# Substitutions in a nanobody against an FtrD-like protein

A phenylalanine on a target loop, held by several nanobody side chains, was the most distinctive residue of this site. The target was a membrane iron-sulfur FtrD-like domain protein from a Nitrospirota bacterium. All structures and binding effects described here were computed by a predictive model, not measured.

Target sequence: MRLISLSILSILLLTACAKKPAYPDAPVSGKTITIDTKALKEEAPVFYSMRHKGKKIDFFVVKMKGEVQSYFDACAKCYPEKLGYRADKQYVICRKCGIRYSIESLKTGFGSCYPIALRGKTEGNRYLIDKKSVIEGEKLF

Starting nanobody: QVQLQESGGGLVQPGGSLRLSCAASGTIANSIYLGWYRQAPGKERELVASILSTGSAYYAESVEGRFTISRDNVKNTLYLQMNSLKPEDTAMYYCRDFVTDSWGQGTQVTVSS

Co-folded model of the target and the binder:
């Protein structure tokens, strides 16, 4: 009886660990998501959600060598599983396949499990992402 | 199975324009994500532009405002319109289907006076 209960608990913990966490709402102002670049730490991804017609579209921003970059929380291979990535130290890790990608490699890497690039622009101390660009990734989620 | 074939490269003067095409033997309408890469001699291959099936485009900062990626799912073709070309745009250009990990063989773009 105790061994069966432990096995059931282990199965539930594994399924809960595979579940994607809830992320804070993206800081939307009008047609634009605006992120304070001074609040970003090097090699520390920050994940956001944006709702569109009842669907959550997830993305993250990360600073690497002073440059801010943005990516959908999805890749071309694993997006049907809807699991995205987790951050661990200087890596992002695909929650489906477990492959680790260094944050330094996100801009230059070309494996199909790398996160899909999301267009954004730095203007002074702000990083700007058009809402339209995020909405156009909705099929990934 | 997707087979990709680039065309439209060539020699052009600084400030000139070229339009690259990538013909696919299968349908690209099913591919969620396509892109153009380039590789200059002695350098790593780098992403130039990419496009989602919905038409959302991403551009490397070095080409933003000068290059336009587009896709025509009826003609089964990916395009890269390159305007205001600079010598640093000289490279072999490759198209890619990210879903199948398919690459074309490349088309050379040379920007020189």
């Amino acid at each position: 009886m105790r061994l069966i209960s432990l096995s059931i608990l282990s199965i539930l913990l594994l399924t809960a660990c595979a579940k994607k966490p809830a992320y804070p709402d993206a800081p939307v102002s009008g047609k634009t998501i605006t992120i304070d670049t001074k609040a970003l730490k090097e090699e520390a991804p920050v994940f956001y959600s944006m709702r569109h017609k009842g669907k959550k579209i997830d993305f993250f921003v990360v600073k690497m060598k002073g440059e801010v970059q943005s990516y959908f929380d999805a890749c071309a291979k694993c997006y049907p599983e809807k699991l995205g990535y987790r951050a661990d130290k200087q890596y992002v890790i695909c929650r489906k396949c477990g492959i680790r990608y260094s944050i330094e490699s996100l801009k230059t890497g070309f494996g199909s499990c790398y996160p899909i690039a999301l267009r954004g622009k730095t203007e002074g101390n702000r990083y700007l992402i058009d809402k339209k660009s995020v909405i156009e990734g909705e099929k990934l989620f | 199975q997707v087979q990709l074939q680039e065309s439209g490269g060539g020699l052009v003067q600084p400030g000139g324009s070229l339009r690259l095409s990538c013909a696919a033997s299968g349908t690209i309408a099913n591919s969620i994500y396509l892109g153009w890469y380039r590789q200059a001699p002695g350098k790593e291959r780098e992403l130039v532009a990419s496009i989602l099936s919905t038409g959302s485009a991403y551009y490397a900062e070095s080409v933003e405002g000068r290059f336009t990626i587009s896709r025509d799912n009826v003609k089964n073709t990916l395009y890269l319109q390159m305007n205001s070309l600079k010598p640093e745009d000289t490279a072999m250009y490759y198209c890619r289907d990210f879903v199948t990990d398919s690459w074309g063989q490349g088309t050379q773009v040379t920007v020189s006076s």

That residue, target Phe110, lay against the binder's framework residues Tyr37, Arg45 and Trp103 and against Arg96 in CDR3, the third binding loop. In CDR1, Ile32 and Tyr33 covered a largely hydrophobic patch around target Ala76, while CDR2 reached toward target Arg119 and Glu136. Each variant was built from and compared with the reference, the best design so far.

1. Tyr33Phe + Thr54Ala + Asp101Gly made predicted binding far weaker than that of the starting nanobody. Phe33 kept the contacts with target Ala76 and Ile116, and binder position 101 still only grazed target Ser112. In CDR2, Ala54 lost threonine's hydrogen bond to the target's Glu136 backbone and its contact with Lys139, although no single substitution could be blamed.

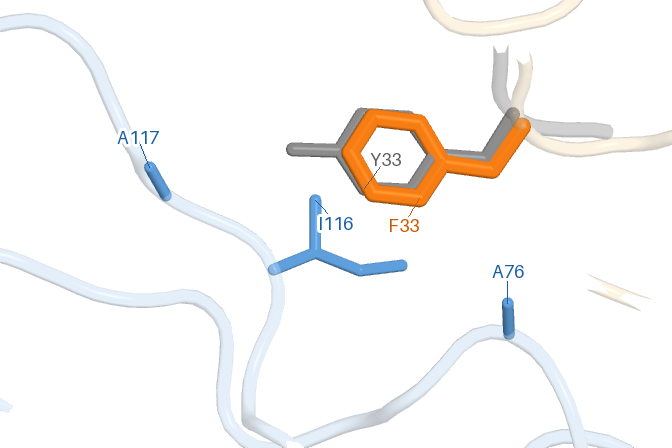
Tyr33Phe beside target Ala76 and Ile116, with the old side chain gray, the new one orange and target residues blue. The close-ups each come from a single predicted structure, whose polar contacts are dashed; some don't hold up in repeat predictions, and the text doesn't count them.

2. Ile32Arg + Leu52Ile + Ser56Leu came out far behind in the prediction, and the variant could not be placed reliably. In the reference, Ile32 had touched target Ala76, Tyr79, Lys139 and Leu140, and Leu52 had touched target Phe72, Ile116 and Leu140. A charge or altered branching may have disturbed this mostly nonpolar cluster.

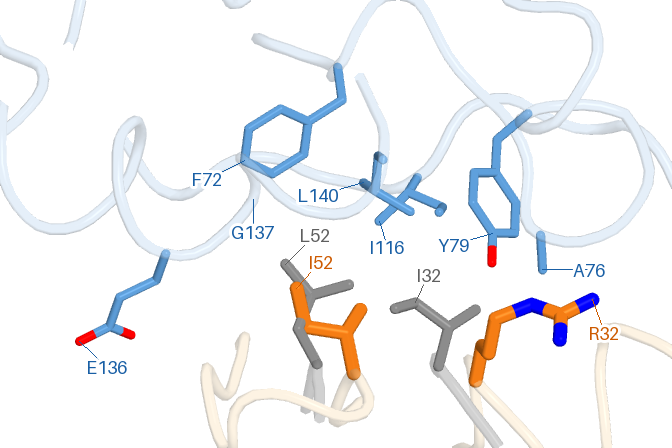
Leu52Ile and Ile32Arg near target Phe72, Ala76, Ile116 and Leu140.

3. Ser56Ile + Arg96Thr + Phe98Ile underperformed badly in silico, leaving no trustworthy model of the complex. Binder Arg96 had rested on target Phe110 and hydrogen-bonded to its backbone. Threonine was probably too short to do either, but the other substitutions may also have mattered.

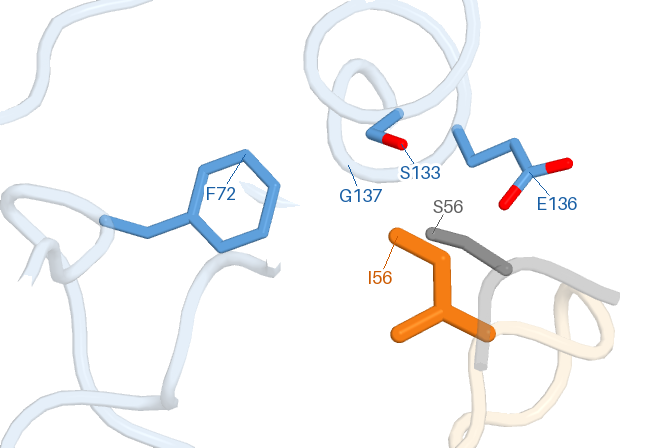
Ser56Ile beside target Phe72, Ser133 and Glu136.

4. Val99Glu left predicted binding about the same, so the starting design remained the reference. This CDR3 valine had only brushed target Ala76 and Lys77. Glutamate added an equally faint contact with target Tyr79, consistent with a rim position that tolerated charge.

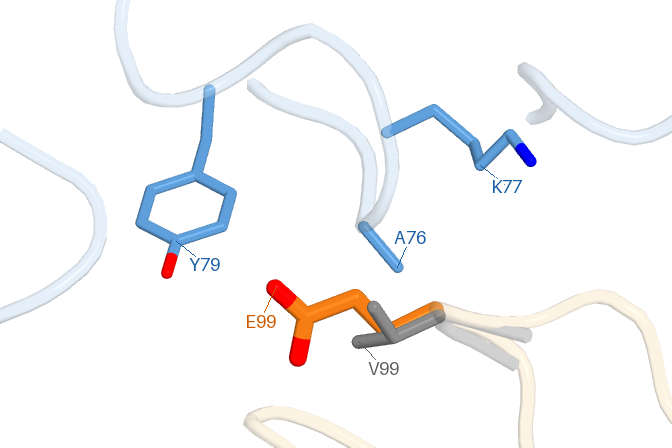
Val99Glu near target Ala76, Lys77 and Tyr79.

5. With Ile32Leu + Tyr33Leu + Tyr58Asn, predicted binding was much weaker. Both CDR1 residues over target Ala76 had changed, and CDR2 had lost the ring that lay against target Ala117 and Arg119. The modelled arrangement was too uncertain to show what replaced those contacts.

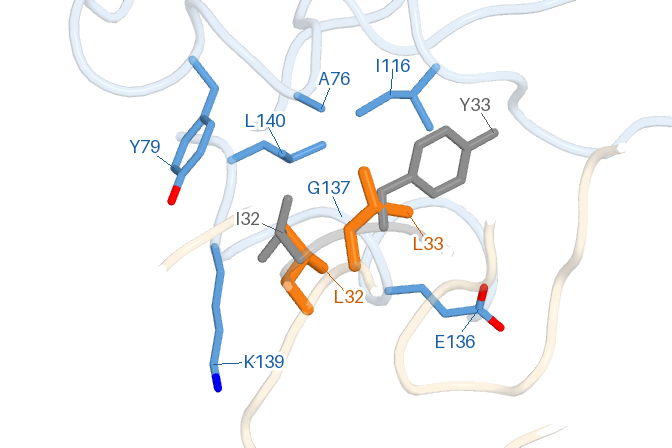
Ile32Leu and Tyr33Leu near target Ala76, Tyr79, Ile116 and Leu140.

6. Tyr33Leu + Tyr58Asn + Val99Glu came out ahead in the prediction and became the reference. Leu33 still met target Ala76 and Ile116, Asn58 hydrogen-bonded to the backbone of target Ala117, and Glu99 both leaned on target Tyr79 and hydrogen-bonded to it. These gains apparently outweighed the packing lost by binder Leu52. Since variant 5 shared two of these substitutions and Val99Glu alone had been neutral, Ile32Leu became the likeliest cause of that earlier drop.

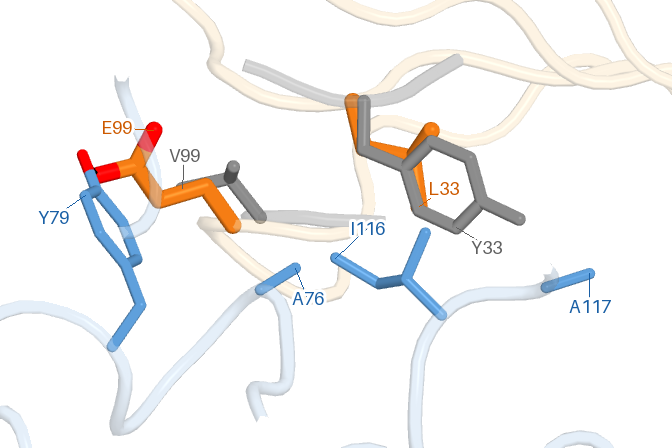
Tyr33Leu and Val99Glu beside target Ala76, Tyr79 and Ile116.

7. Thr54Ser + Phe98Arg + Asp101Tyr fell far behind the new reference in the prediction, with no dependable placement. Binder Phe98 and Asp101 had made only glancing contacts, and serine retained a hydroxyl at position 54. The old contacts therefore did not explain the result.

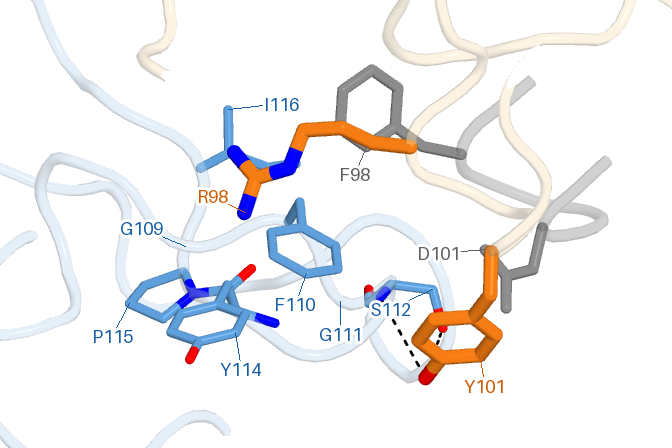
Phe98Arg and Asp101Tyr near target Phe110, Ser112 and Tyr114.

8. Ile32Val + Ser53Ala + Asp101Gly greatly weakened predicted binding. Val32, one carbon smaller, kept target Ala76, Tyr79 and Leu140 but no longer packed against Lys139, and neither did binder Thr54. Ala53 still grazed that lysine, while Gly101 had no stable partner. Looser packing along the target helix may have contributed.

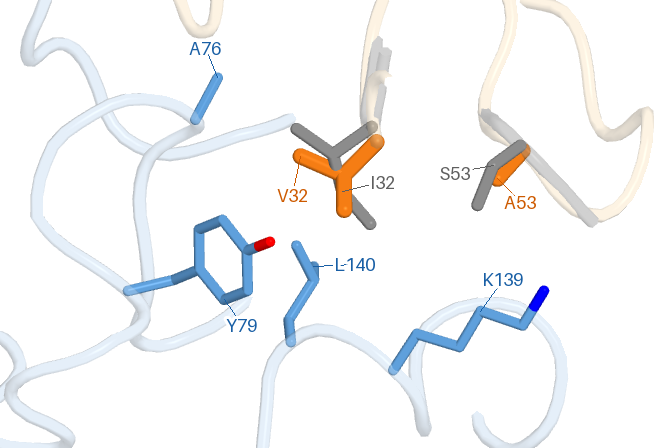
Ile32Val and Ser53Ala near target Tyr79, Lys139 and Leu140.

9. Phe98Tyr finished level with the reference in silico and was not kept. Phenylalanine had skimmed target Ala76 and Lys77, whereas tyrosine settled more firmly on Ala76. The added hydroxyl was tolerated without evident benefit.

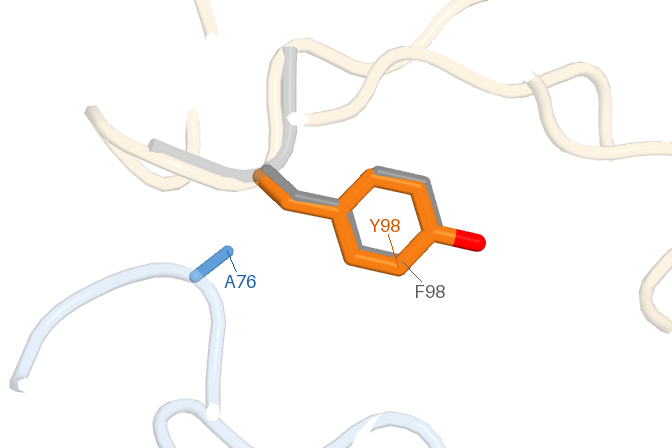
Phe98Tyr beside target Ala76.

10. Ile32Lys + Ser53Leu + Thr54Pro underperformed by a wide margin in silico, and its position on the target was unresolved. Lysine brought a charge to the binder's hydrophobic CDR1 contact, while proline removed a hydroxyl and constrained the CDR2 backbone. Either could have been costly.

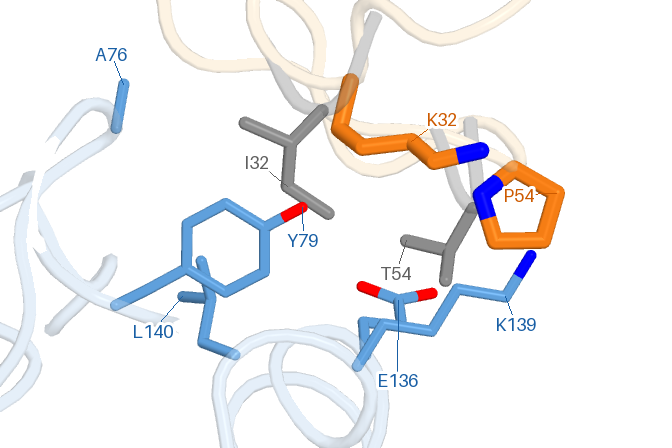
Ile32Lys and Thr54Pro, laid onto the earlier design's pose, near target Tyr79, Glu136 and Lys139.

11. Ser53Leu + Thr54Gly + Phe98Val strengthened predicted binding, and all three were carried forward. Leu53 packed against target Lys139, whose long side chain offers nonpolar surface. Val98 fitted against target Ala76 and Ser112, with a backbone hydrogen bond to the latter. Binder Leu52 regained target Phe72 and Ile116, and binder Asn58 now rested on target Ala117. Positions 54 and 56 gave up their hydrogen bonds to target Glu136, suggesting that closer packing was worth more here.

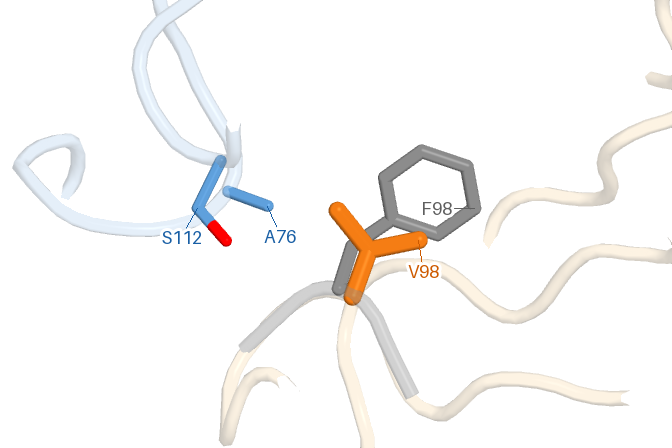
Phe98Val beside target Ala76 and Ser112.

12. Leu53Phe + Asn58Ser + Val98Leu came out behind in the prediction. Phe53 still lay on target Lys139, but the shorter Ser58 scarcely reached target Ala117. Leu98 kept the backbone bond to target Ser112 while losing valine's packing. A new backbone bond from binder Glu99 to target Lys77 evidently did not compensate.

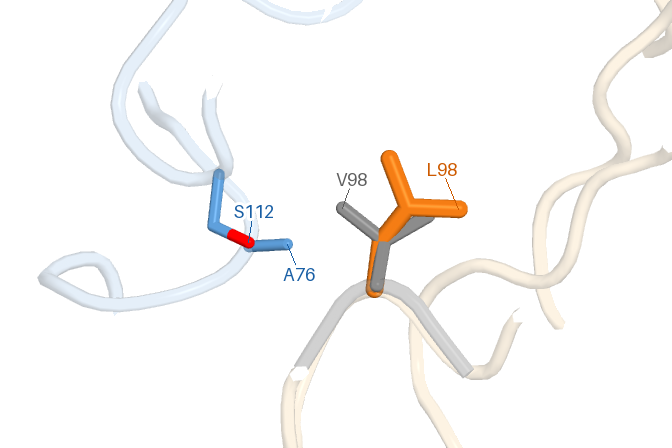
Val98Leu beside target Ala76 and Ser112.

13. Ile32Val + Leu33Phe + Arg96Tyr gave far weaker predicted binding, and the nanobody docked differently. Val32 shifted toward target Ile116 and Glu136, though Phe33 kept leucine's partners. Tyr96 lost arginine's hold on target Phe110 and its hydrogen bond to Ser112. As in variant 3, removing this arginine may have released an anchor.

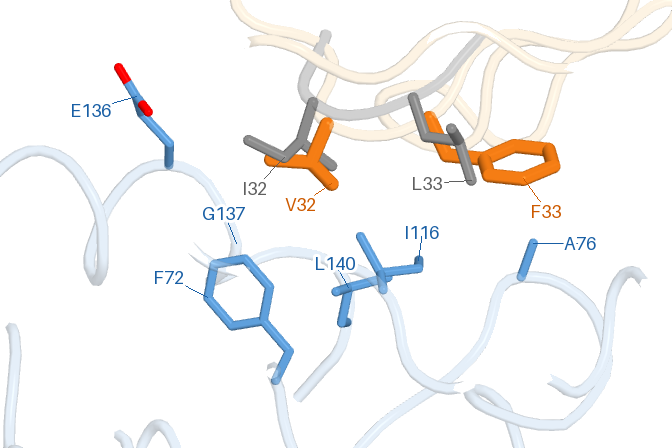
Ile32Val and Leu33Phe, with the old binder laid onto the new pose, near target Ala76, Ile116 and Leu140.

14. Leu33Tyr + Val98Leu + Glu99Asp heavily underperformed the reference in silico. Tyr33 kept the same partners, but Leu98 again packed poorly, and Asp99, one carbon shorter than glutamate, lost the hydrogen bond to target Tyr79. Binder Ile32 also left target Ala76, and binder Arg96 lost its bond to target Ser112, suggesting a wider loosening.

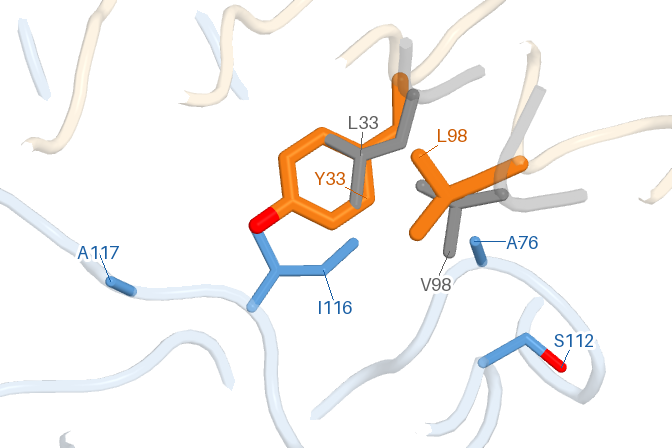
Leu33Tyr and Val98Leu near target Ala76, Ser112 and Ile116.

15. For Gly54Ser + Val98Phe + Glu99Leu, predicted binding was weaker. Ser54 restored a hydrogen bond to the backbone of target Glu136, and binder Ser56 bonded to target Arg119 and Glu136. However, Phe98 lost target Ser112, Leu99 lost target Tyr79, and packing against target Lys139 and Phe72 diminished. Extra CDR2 hydrogen bonds seemed a poor exchange for those contacts.

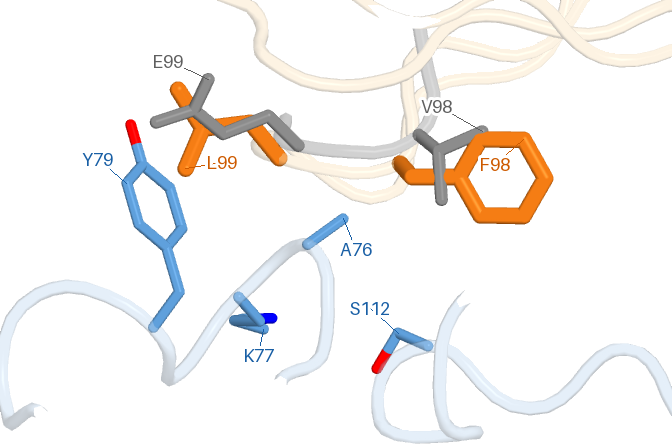
Val98Phe and Glu99Leu near target Ala76, Tyr79 and Ser112.

16. Gly55Thr fell behind in the prediction. Both residues only grazed target Glu136. Despite small gains elsewhere, binder Ile32, Leu33 and Val98 lost their packing on target Lys139, Ile116 and Ser112, respectively. Glycine may have allowed a CDR2 turn that the branched threonine could not adopt.

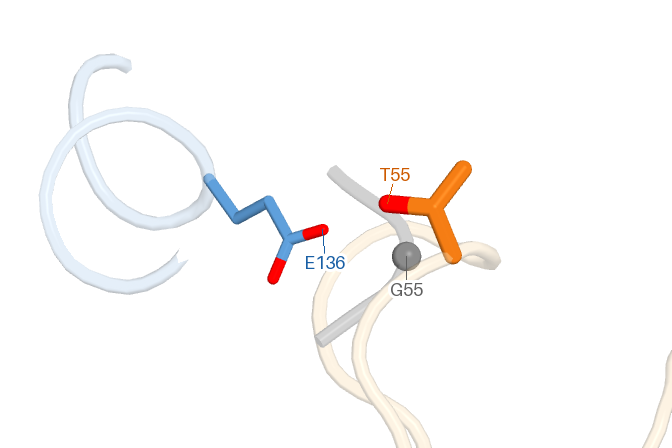
Gly55Thr beside target Glu136.

17. Ser56Tyr outperformed the reference in silico and was kept. Serine had packed only against target Glu136, whereas tyrosine spanned target Phe72, Arg119, Ser133 and Glu136 and hydrogen-bonded to the Arg119 backbone. Binder Asn58 regained its bond to target Ala117, although binder Leu52 lost target Phe72. The gain belonged to this single substitution, probably because the ring filled space that serine had left empty.

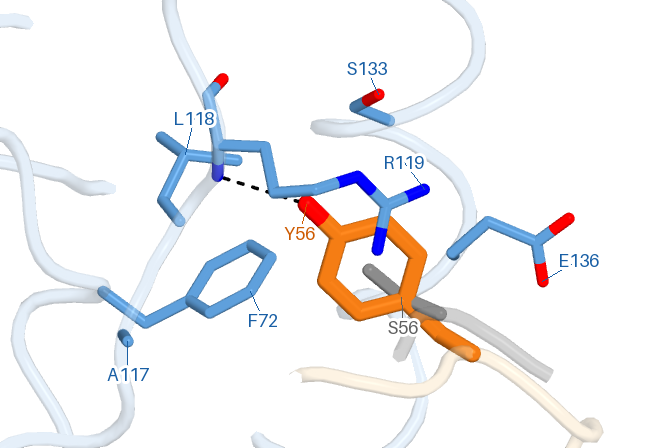
Ser56Tyr among target Phe72, Arg119, Ser133 and Glu136.

Variant 17 was the best design overall, with far stronger predicted binding than the start and a confidently modelled interface. It carried Tyr33Leu + Ser53Leu + Thr54Gly + Ser56Tyr + Tyr58Asn + Phe98Val + Val99Glu.

Final nanobody: QVQLQESGGGLVQPGGSLRLSCAASGTIANSILLGWYRQAPGKERELVASILLGGYANYAESVEGRFTISRDNVKNTLYLQMNSLKPEDTAMYYCRDVETDSWGQGTQVTVSS

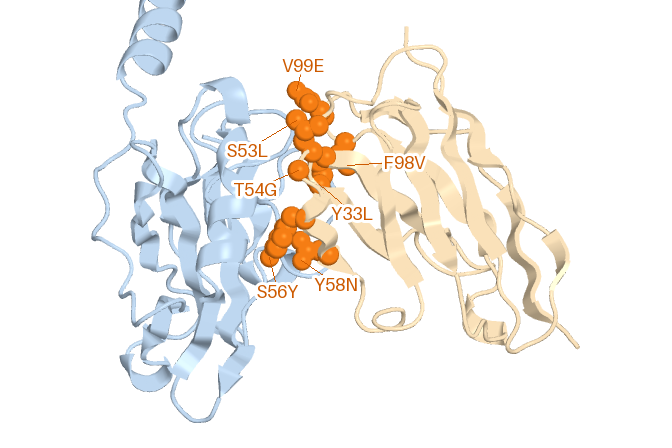
The final complex, with the target pale blue, the binder pale orange and side chains that differ from the start as orange spheres.

The predictions favored a binder that held target Phe110 with Tyr37, Arg45, Trp103 and Arg96, and covered target Ala76, Ile116 and Leu140 with aliphatic residues: Ile32, Leu33, Leu52 and a compact Val98. The clearest single gain came from tyrosine at binder position 56, which combined broad packing with a hydrogen bond. Leu53 against target Lys139, Gly54, Asn58 at the target's Ala117 backbone and Glu99 reaching target Tyr79 were favored only as parts of combinations.

The predictions disfavored threonine in place of binder Gly55, every variant that replaced Ile32 or Arg96, and those that enlarged Val98 or replaced Glu99. Except for Gly55Thr, those changes always came with others, so their individual costs remained uncertain. Overall, the models favored close packing supported by well-placed hydrogen bonds over polar contacts gained at its expense.